Interviewer: The target is a RusA family crossover junction endodeoxyribonuclease from Streptomyces. Its site consists mainly of strands and neighbouring loops, and the binder is a nanobody.

Target: MGTSIDIQRLITDGGYRPCPSCPAVLRPTTTRCPHCRTTLPVASADATPQKKTTRPRLATVTEAALGSLQNLPERRLTFTVIGTPVTQGSVEVPAPGVVKYSRELREWRRQINAAAQKVCGTDWEPANCPLVMSAVFTLPRPKSAPKTRAVHAATKPDIDKLIRAVQDALSPADKKAFRVYTEDSRIVGYDIGPHKTYPTPLGTHDWALPEPGVTIAVTPAPSAALRQDIA

Starting binder: QVQLQESGGGLVQPGGSLRLSCAASGSISQYPKVGWYRQPPGKQREWVATIYDVDFTKYADSVKGRFAISRDNAKNTVYLQMNDLKPEDTAVYYCNARTFYDDSWGQGTQVTVSS

Predicted starting complex, target first:
């Protein structure tokens, strides 16, 4: 079966070009696609990649796109952050016409980033491939909630704003800061969650924590199938 | 998936102590929840204790104050210290390690508390 390939990296960094007729990604000098036999236009000098490095193999490019995720068991990064989750939309208005992220949001994002860096280490190469994220948020239980039965966390904060704060924390705007992945657009979907729940034992999710926090996982997305008639 | 091996079970008198060990074949640090369960004779498996990847612990009410779970990520081992043992603690004890994706169980170790 299929190869885990970062097609965008082949094109942007490797000088490869997509076949106009099939899903193959081809070297810039290829004039006839070996997969579907479509004749390709001759690459112009302006279209030739500026990098004159080694010839990347498909498997090698896939491993490079994973960055340091390739070194983790099952290529999965998992970690827990303790603290009250804060939404991405939390802002302060310290003066008329002035809006900034709240101190609580800035600190929450810093905590998420620091927890990830503790697991990843200081030599982490960010992933630049399609990724899937999982997250289960545990929120403080309101005093009005029943004392003896589980109920869903069906009030604010909104789940989409909670997951957005996590995504941004792991690829912060400061390019010098630690990041798990190169940019949050690499997240193509979610697997487990995102969910919000109250703490165990009266939470509504198997991954509810005993206190407020979040458990996060980042894994490579399943690769798109690549035609296997390259020989 | 990590493979788990429990050890340290045995026969002990009421009021005695045992320490169970759970050795993992790989990096246990990537498992956010690691815990102990037990299956008393003729009953369903029940939760005993959990330790998280941030050194946060929880215990079943029946064992609070008597049992202590700990983990040593450098040795890929999780422990259950059981003190003041009672006949109702008699069970097969299982180690469990979980991620969102994996649910790994050991083979179990027998603990028998009998005078």
């Amino acid at each position: 079966m299929g190869t885990s390939i970062d097609i965008q990296r082949l094109i942007t960094d490797g000088g490869y070009r997509p076949c106009p007729s099939c899903p193959a990604v081809l070297r810039p000098t290829t004039t006839r696609c070996p997969h579907c036999r479509t004749t390709l236009p001759v690459a112009s000098a302006d279209a030739t990649p500026q990098k004159k490095t080694t010839r990347p193999r498909l498997a090698t490019v896939t491993e490079a796109a994973l960055g340091s995720l390739q070194n983790l068991p099952e290529r999965r990064l998992t970690f827990t952050v303790i603290g009250t989750p804060v939404t991405q939309g939390s802002v302060e208005v310290p003066a008329p016409g002035v809006v900034k992220y709240s101190r609580e949001l800035r600190e929450w994002r810093r905590q998420i980033n620091a927890a990830a860096q503790k697991v990843c280490g200081t030599d982490w190469e960010p992933a630049n491939c399609p990724l899937v994220m999982s997250a289960v948020f545990t929120l403080p239980r309101p005093k009005s909630a029943p004392k003896t039965r589980a109920v869903h966390a069906a009030t604010k904060p909104d789940i989409d704003k909670l997951i957005r704060a996590v995504q941004d924390a792991l690829s912060p705007a400061d390019k010098k800061a630690f990041r798990v992945y190169t940019e949050d657009s690499r997240i193509v979907g979610y697997d487990i969650g995102p969910h919000k729940t109250y703490p165990t034992p009266l939470g509504t999710h198997d991954w509810a924590l005993p206190e407020p926090g979040v458990t996060i996982a980042v894994t490579p997305a399943p690769s798109a199938a690549l035609r296997q008639d390259i020989a | 998936q990590v493979q788990l091996q429990e050890s340290g079970g045995g026969l002990v008198q009421p009021g005695g102590s045992l320490r169970l060990s759970c050795a993992a074949s790989g990096s246990i640090s990537q498992y956010p929840k690691v815990g102990w369960y037990r299956q008393p004779p003729g009953k369903q498996r029940e939760w005993v204790a959990t330790i998280y990847d941030v050194d946060f612990t929880k215990y079943a009410d029946s064992v609070k104050g008597r049992f202590a779970i700990s983990r040593d990520n450098a040795k890929n081992t999780v422990y259950l210290q059981m003190n003041d043992l009672k006949p109702e603690d008699t069970a097969v004890y299982y180690c469990n390690a979980r991620t969102f994706y994996d649910d790994s169980w050991g083979q179990g170790t027998q603990v028998t508390v009998s005078s």

What are the outcomes based on?

Designer: Structures and binding outcomes alike are computed rather than measured. Numbering runs sequentially along each chain, without an antibody scheme. Each step substitutes binder residues in the best design so far.

Interviewer: What does Y52L do?

Designer: Tyr52, in CDR2, rests against the target's Leu209 and Pro210. Leucine is predicted to impair binding. No reliable pose emerges; that loop may need a broad ring against it.

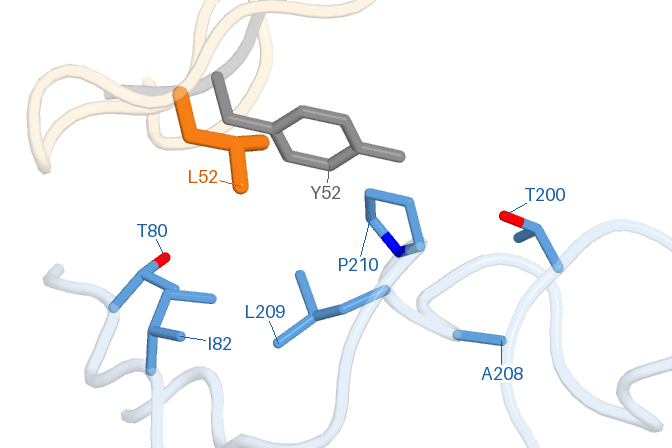
Y52L near target Leu209 and Pro210, with the old side chain gray, the new one orange and target residues blue. Only one of the repeated predictions is pictured each time, with dashes for its possible hydrogen bonds; the text goes by what most predictions agree on, which may be fewer bonds.

Interviewer: And Y52S+F100S+Y101D?

Designer: Besides Tyr52, this changes CDR3, where Phe100 nestles among target residues including Val136, Ile192 and Trp207, and Tyr101 hydrogen-bonds to target Ser134. Computed binding goes down sharply, leaving the placement uncertain. Losing three rings probably removes much of the packing.

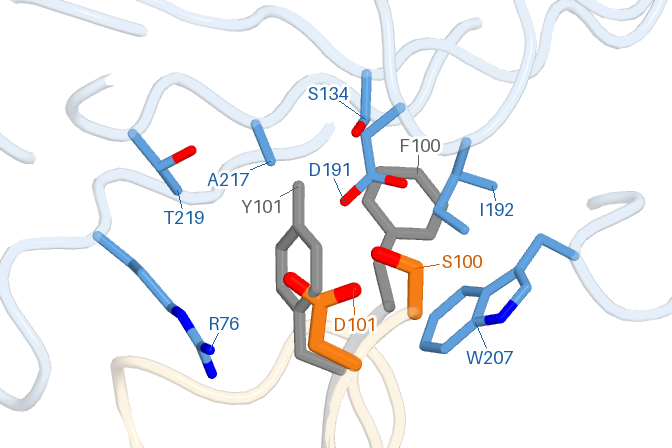
F100S+Y101D laid onto the earlier pose, near target Ser134, Ile192 and Trp207.

Interviewer: What about F100L alone?

Designer: It replaces the ring in that largely hydrophobic pocket and is predicted to be harmful. The new contacts are uncertain, but hydrophobicity without phenylalanine's size and shape seems insufficient.

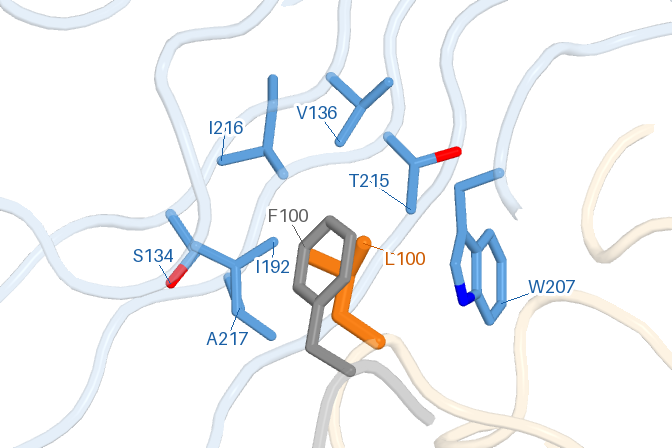
F100L among target Val136, Ile192 and Trp207.

Interviewer: How does D53N fare?

Designer: Asp53, in CDR2, hydrogen-bonds to the side chain and backbone of target Thr80. The variant outperforms the start in silico and is carried forward. Asn53 bonds to the target backbone at Thr78 and Thr80 and touches Phe79. An amide both donates and accepts hydrogen bonds, which probably suits an exposed strand.

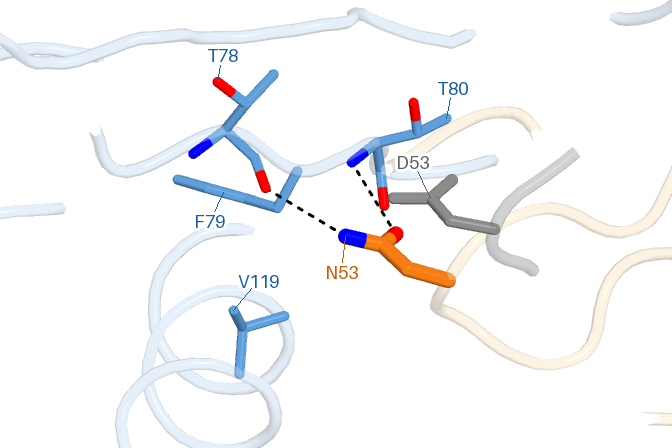
D53N beside target Thr78, Phe79 and Thr80.

Interviewer: What happens with Q30R+P32A+F56L?

Designer: In CDR1, Gln30 touches target Leu72, and Pro32 meets Thr78, Phe79 and Trp207. CDR2's Phe56 lies against target Ile82, Pro210 and Glu211. The set is predicted to be very damaging. It yields no dependable pose, perhaps because proline's rigidity and phenylalanine's surface both go.

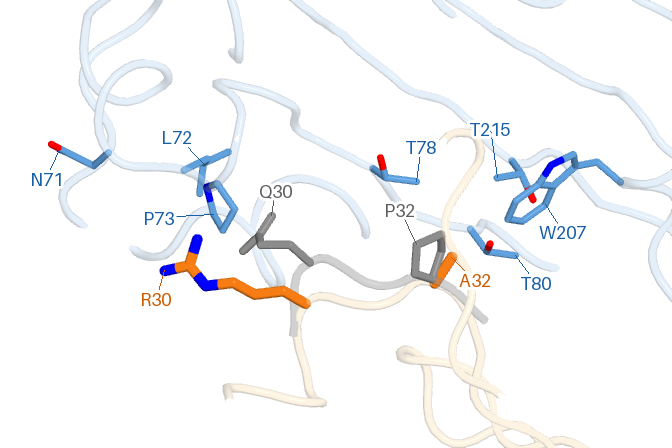
Q30R+P32A near target Leu72, Thr78 and Trp207.

Interviewer: And R98L+T99S+Y101R?

Designer: In CDR3, Arg98 forms a salt bridge with target Asp206 and leans on Trp207, Thr99 touches target Thr78, and Tyr101 bonds to target Ser134 and Asp191. Computed binding drops steeply, with no clear placement. Leucine cannot keep the salt bridge, and Arg101 might repel target Arg76.

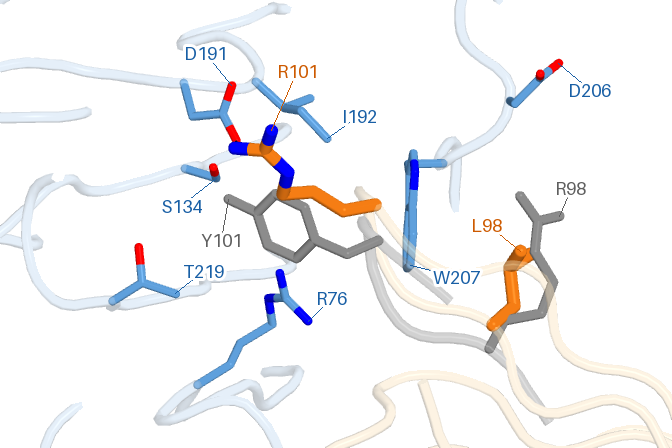
R98L+Y101R near target Arg76, Asp191 and Asp206.

Interviewer: What of V54K+R98Q+F100G?

Designer: Val54, in CDR2, touches target Thr80, while Arg98 and Phe100 both contact target Trp207. This variant underperforms badly in silico. Its pose is unresolved; glycine would empty the pocket, though the other substitutions may contribute.

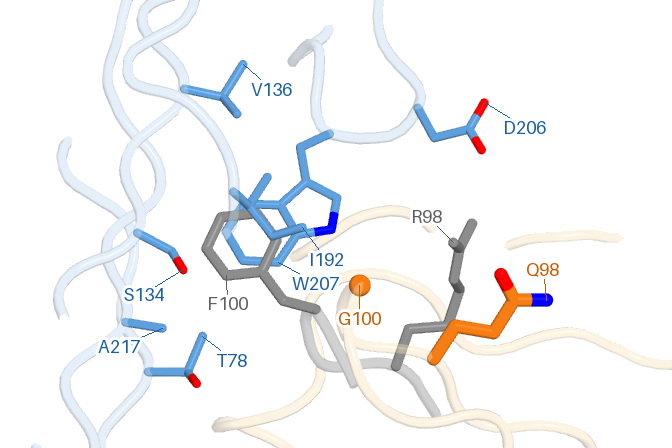
R98Q+F100G near target Ile192, Asp206 and Trp207.

Interviewer: How about Q30R+P32A+T99S?

Designer: Gln30 meets target Leu72, and Pro32 and Thr99 share target Thr78. The combination is predicted to impair binding greatly. No trustworthy contacts emerge. Both sets containing Q30R+P32A fare poorly, casting suspicion on that pair without isolating it.

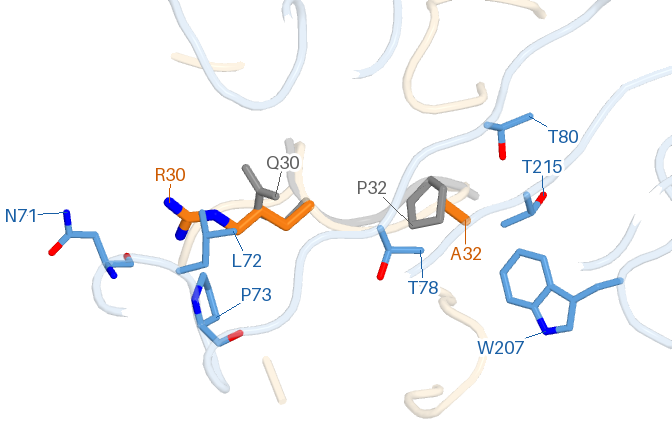
Q30R+P32A laid onto the earlier pose, near target Leu72, Pro73 and Thr78.

Interviewer: And Q30W+F56R+T99W?

Designer: Gln30 and Thr99 touch target Leu72 and Thr78, and Phe56 spans target Ile82 and the Pro210 loop. Computed binding goes far down. The binder has no settled position, possibly because two tryptophans crowd the interface.

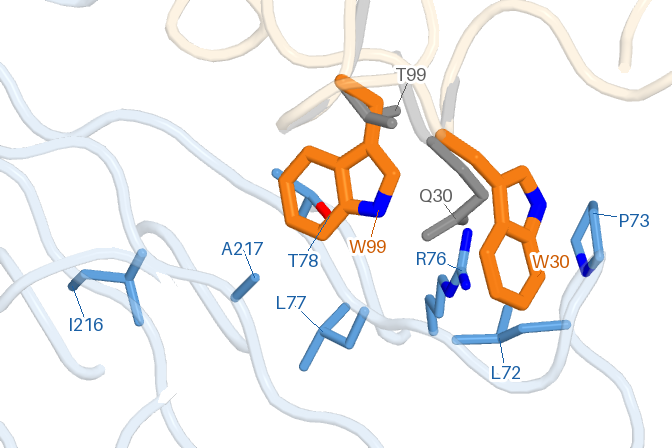
Q30W+T99W laid onto the earlier pose, near target Leu72, Arg76 and Thr78.

Interviewer: What does V54R change?

Designer: It replaces the valine against target Thr80 and is predicted to be harmful. Arg54 finds no lasting partner, and the binder's Asn53 loses contact with target Phe79. A long, positive side chain seems ill suited here.

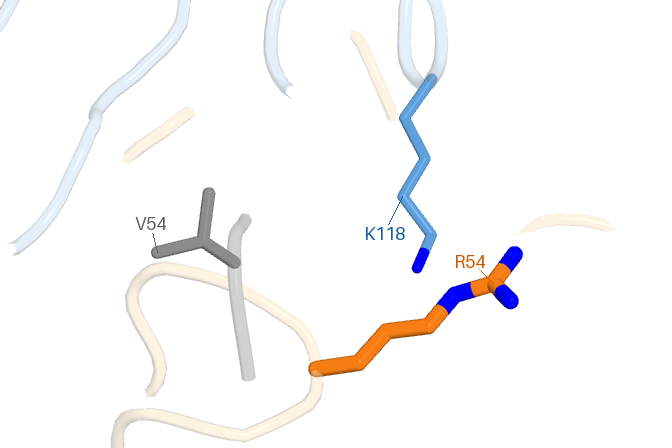
V54R near target Lys118, with the old binder laid onto the new pose.

Interviewer: What about P32Q+Y101Q?

Designer: Pro32 sits against target Thr78, Phe79 and Trp207, and Tyr101 against target Arg76, Asp191 and Ile192. The pair is predicted to be highly damaging. The arrangement is uncertain, but flexible glutamines may be poor replacements for rigid rings.

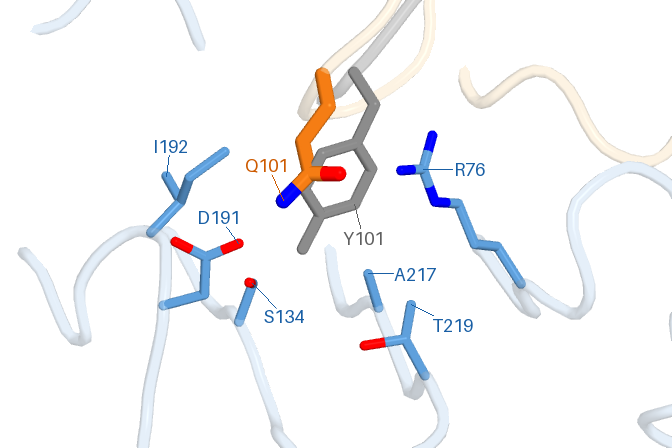
Y101Q laid onto the earlier pose, near target Arg76, Ser134 and Asp191.

Interviewer: And K33R+T99D?

Designer: Lys33, in CDR1, touches target Trp207, and Thr99 touches target Thr78. Computed binding goes up, and both substitutions join D53N. Arg33 hydrogen-bonds to the target backbone at Asp206, Trp207 and Ala208. Asp99 keeps the Thr78 contact and adds a salt bridge with target Arg76. Either or both could explain the gain.

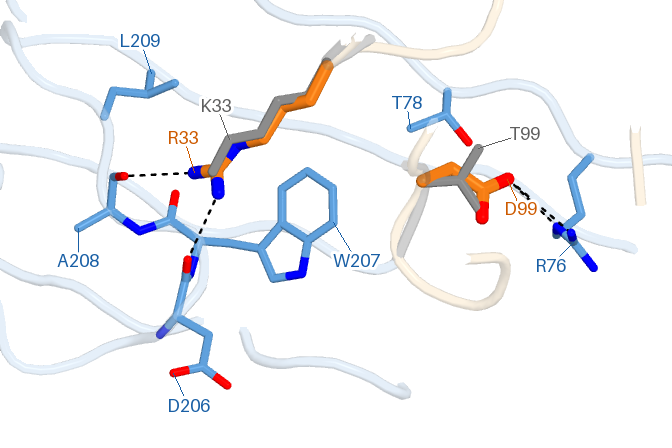
K33R+T99D near target Arg76, Thr78, Asp206 and Trp207.

Interviewer: How does S29L+F56Y+K58Y fare?

Designer: Ser29, in CDR1, grazes target Val119. Phe56 touches target Ile82 and shares Pro210 and Glu211 with CDR2's Lys58, which forms a salt bridge to that glutamate. The set is predicted to be advantageous and is kept. Tyr58 lies against Pro210 and Glu211, hydrogen-bonding to the latter, Tyr56 retains only Ile82, and Leu29 remains peripheral. Arg33 loses its bonds to target Trp207 and Ala208. Tyr58 may cover the loop better, but its effect is not isolated.

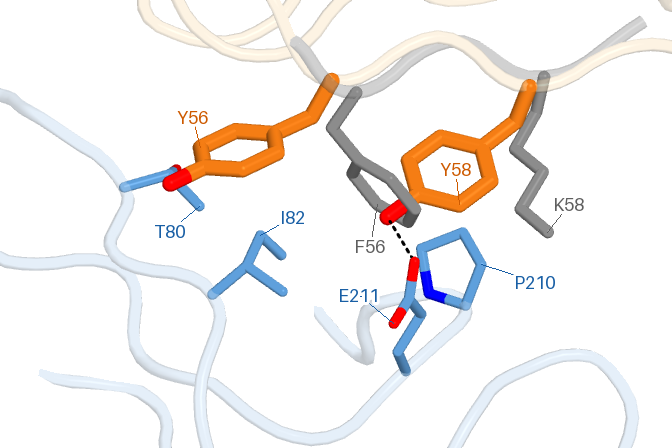
F56Y+K58Y near target Ile82, Pro210 and Glu211.

Interviewer: What does Q30R do alone?

Designer: Gln30 now touches target Pro73. Arginine is predicted to be tolerated, with essentially no change, so glutamine stays. Arg30 gains a salt bridge with target Glu74 but approaches positive Arg76, which loses its bridge to the binder's Asp102. These effects may cancel. That makes P32A the likelier culprit in the earlier pair, although the background differs.

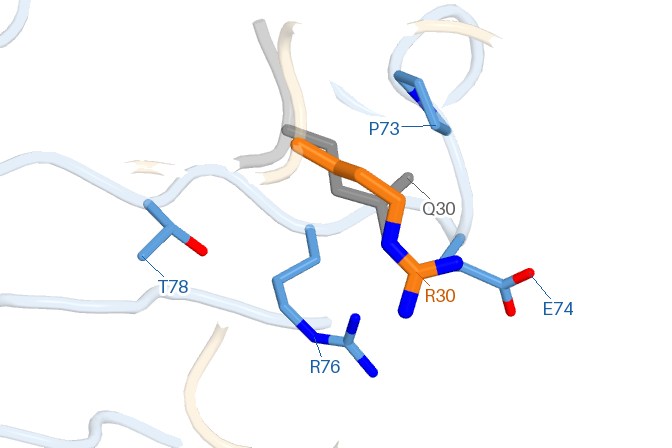
Q30R near target Pro73, Glu74 and Arg76.

Interviewer: And Y56Q+R98S+F100H?

Designer: Tyr56 touches target Ile82, Arg98 pairs with target Asp206, and Phe100 fills the pocket. In silico, this greatly underperforms the best design so far. Gln56 still reaches Ile82, but Ser98 loses the salt bridge. His100 bonds to target Thr215 while losing Ser134, Ala135, Val136 and Ala217. The lost charge pair and poorer pocket filling are plausible causes.

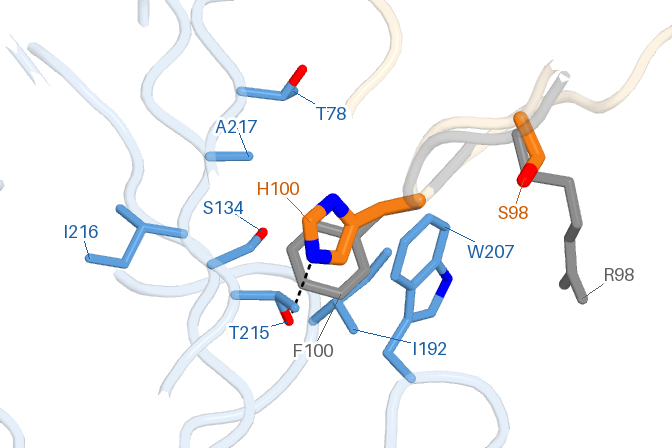
R98S+F100H near target Ile192, Trp207 and Thr215.

Interviewer: Which design is best overall?

Designer: The one carrying S29L+K33R+D53N+F56Y+K58Y+T99D. It far outperforms the start in silico, with moderate confidence in its predicted interface.

Final binder: QVQLQESGGGLVQPGGSLRLSCAASGSILQYPRVGWYRQPPGKQREWVATIYNVDYTYYADSVKGRFAISRDNAKNTVYLQMNDLKPEDTAVYYCNARDFYDDSWGQGTQVTVSS

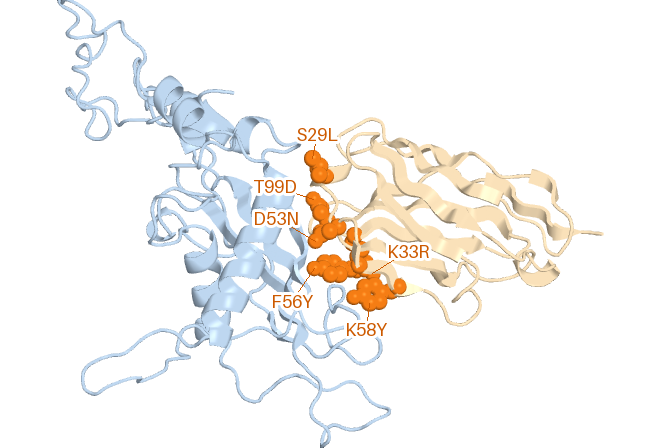
The final complex, with the target pale blue, the binder pale orange and side chains that differ from the start as orange spheres.

Interviewer: What does this target want from a binder?

Designer: The predictions favor aromatic rings at binder positions 100 and 52: phenylalanine in the pocket by target Ile192 and Trp207, and tyrosine against target Leu209 and Pro210. Along the target's Thr80 strand, they favor an amide at 53 and a compact valine at 54.

Combined substitutions give less direct support to the binder's Pro32 and Tyr101, arginines at 33 and 98 facing target Asp206 and Trp207, aspartate at 99 facing target Arg76, and tyrosines at 56 and 58. The predictions argue against leucine at 52 or 100, a long positive side chain at 54, and sets that remove Pro32, Arg98 or Tyr101.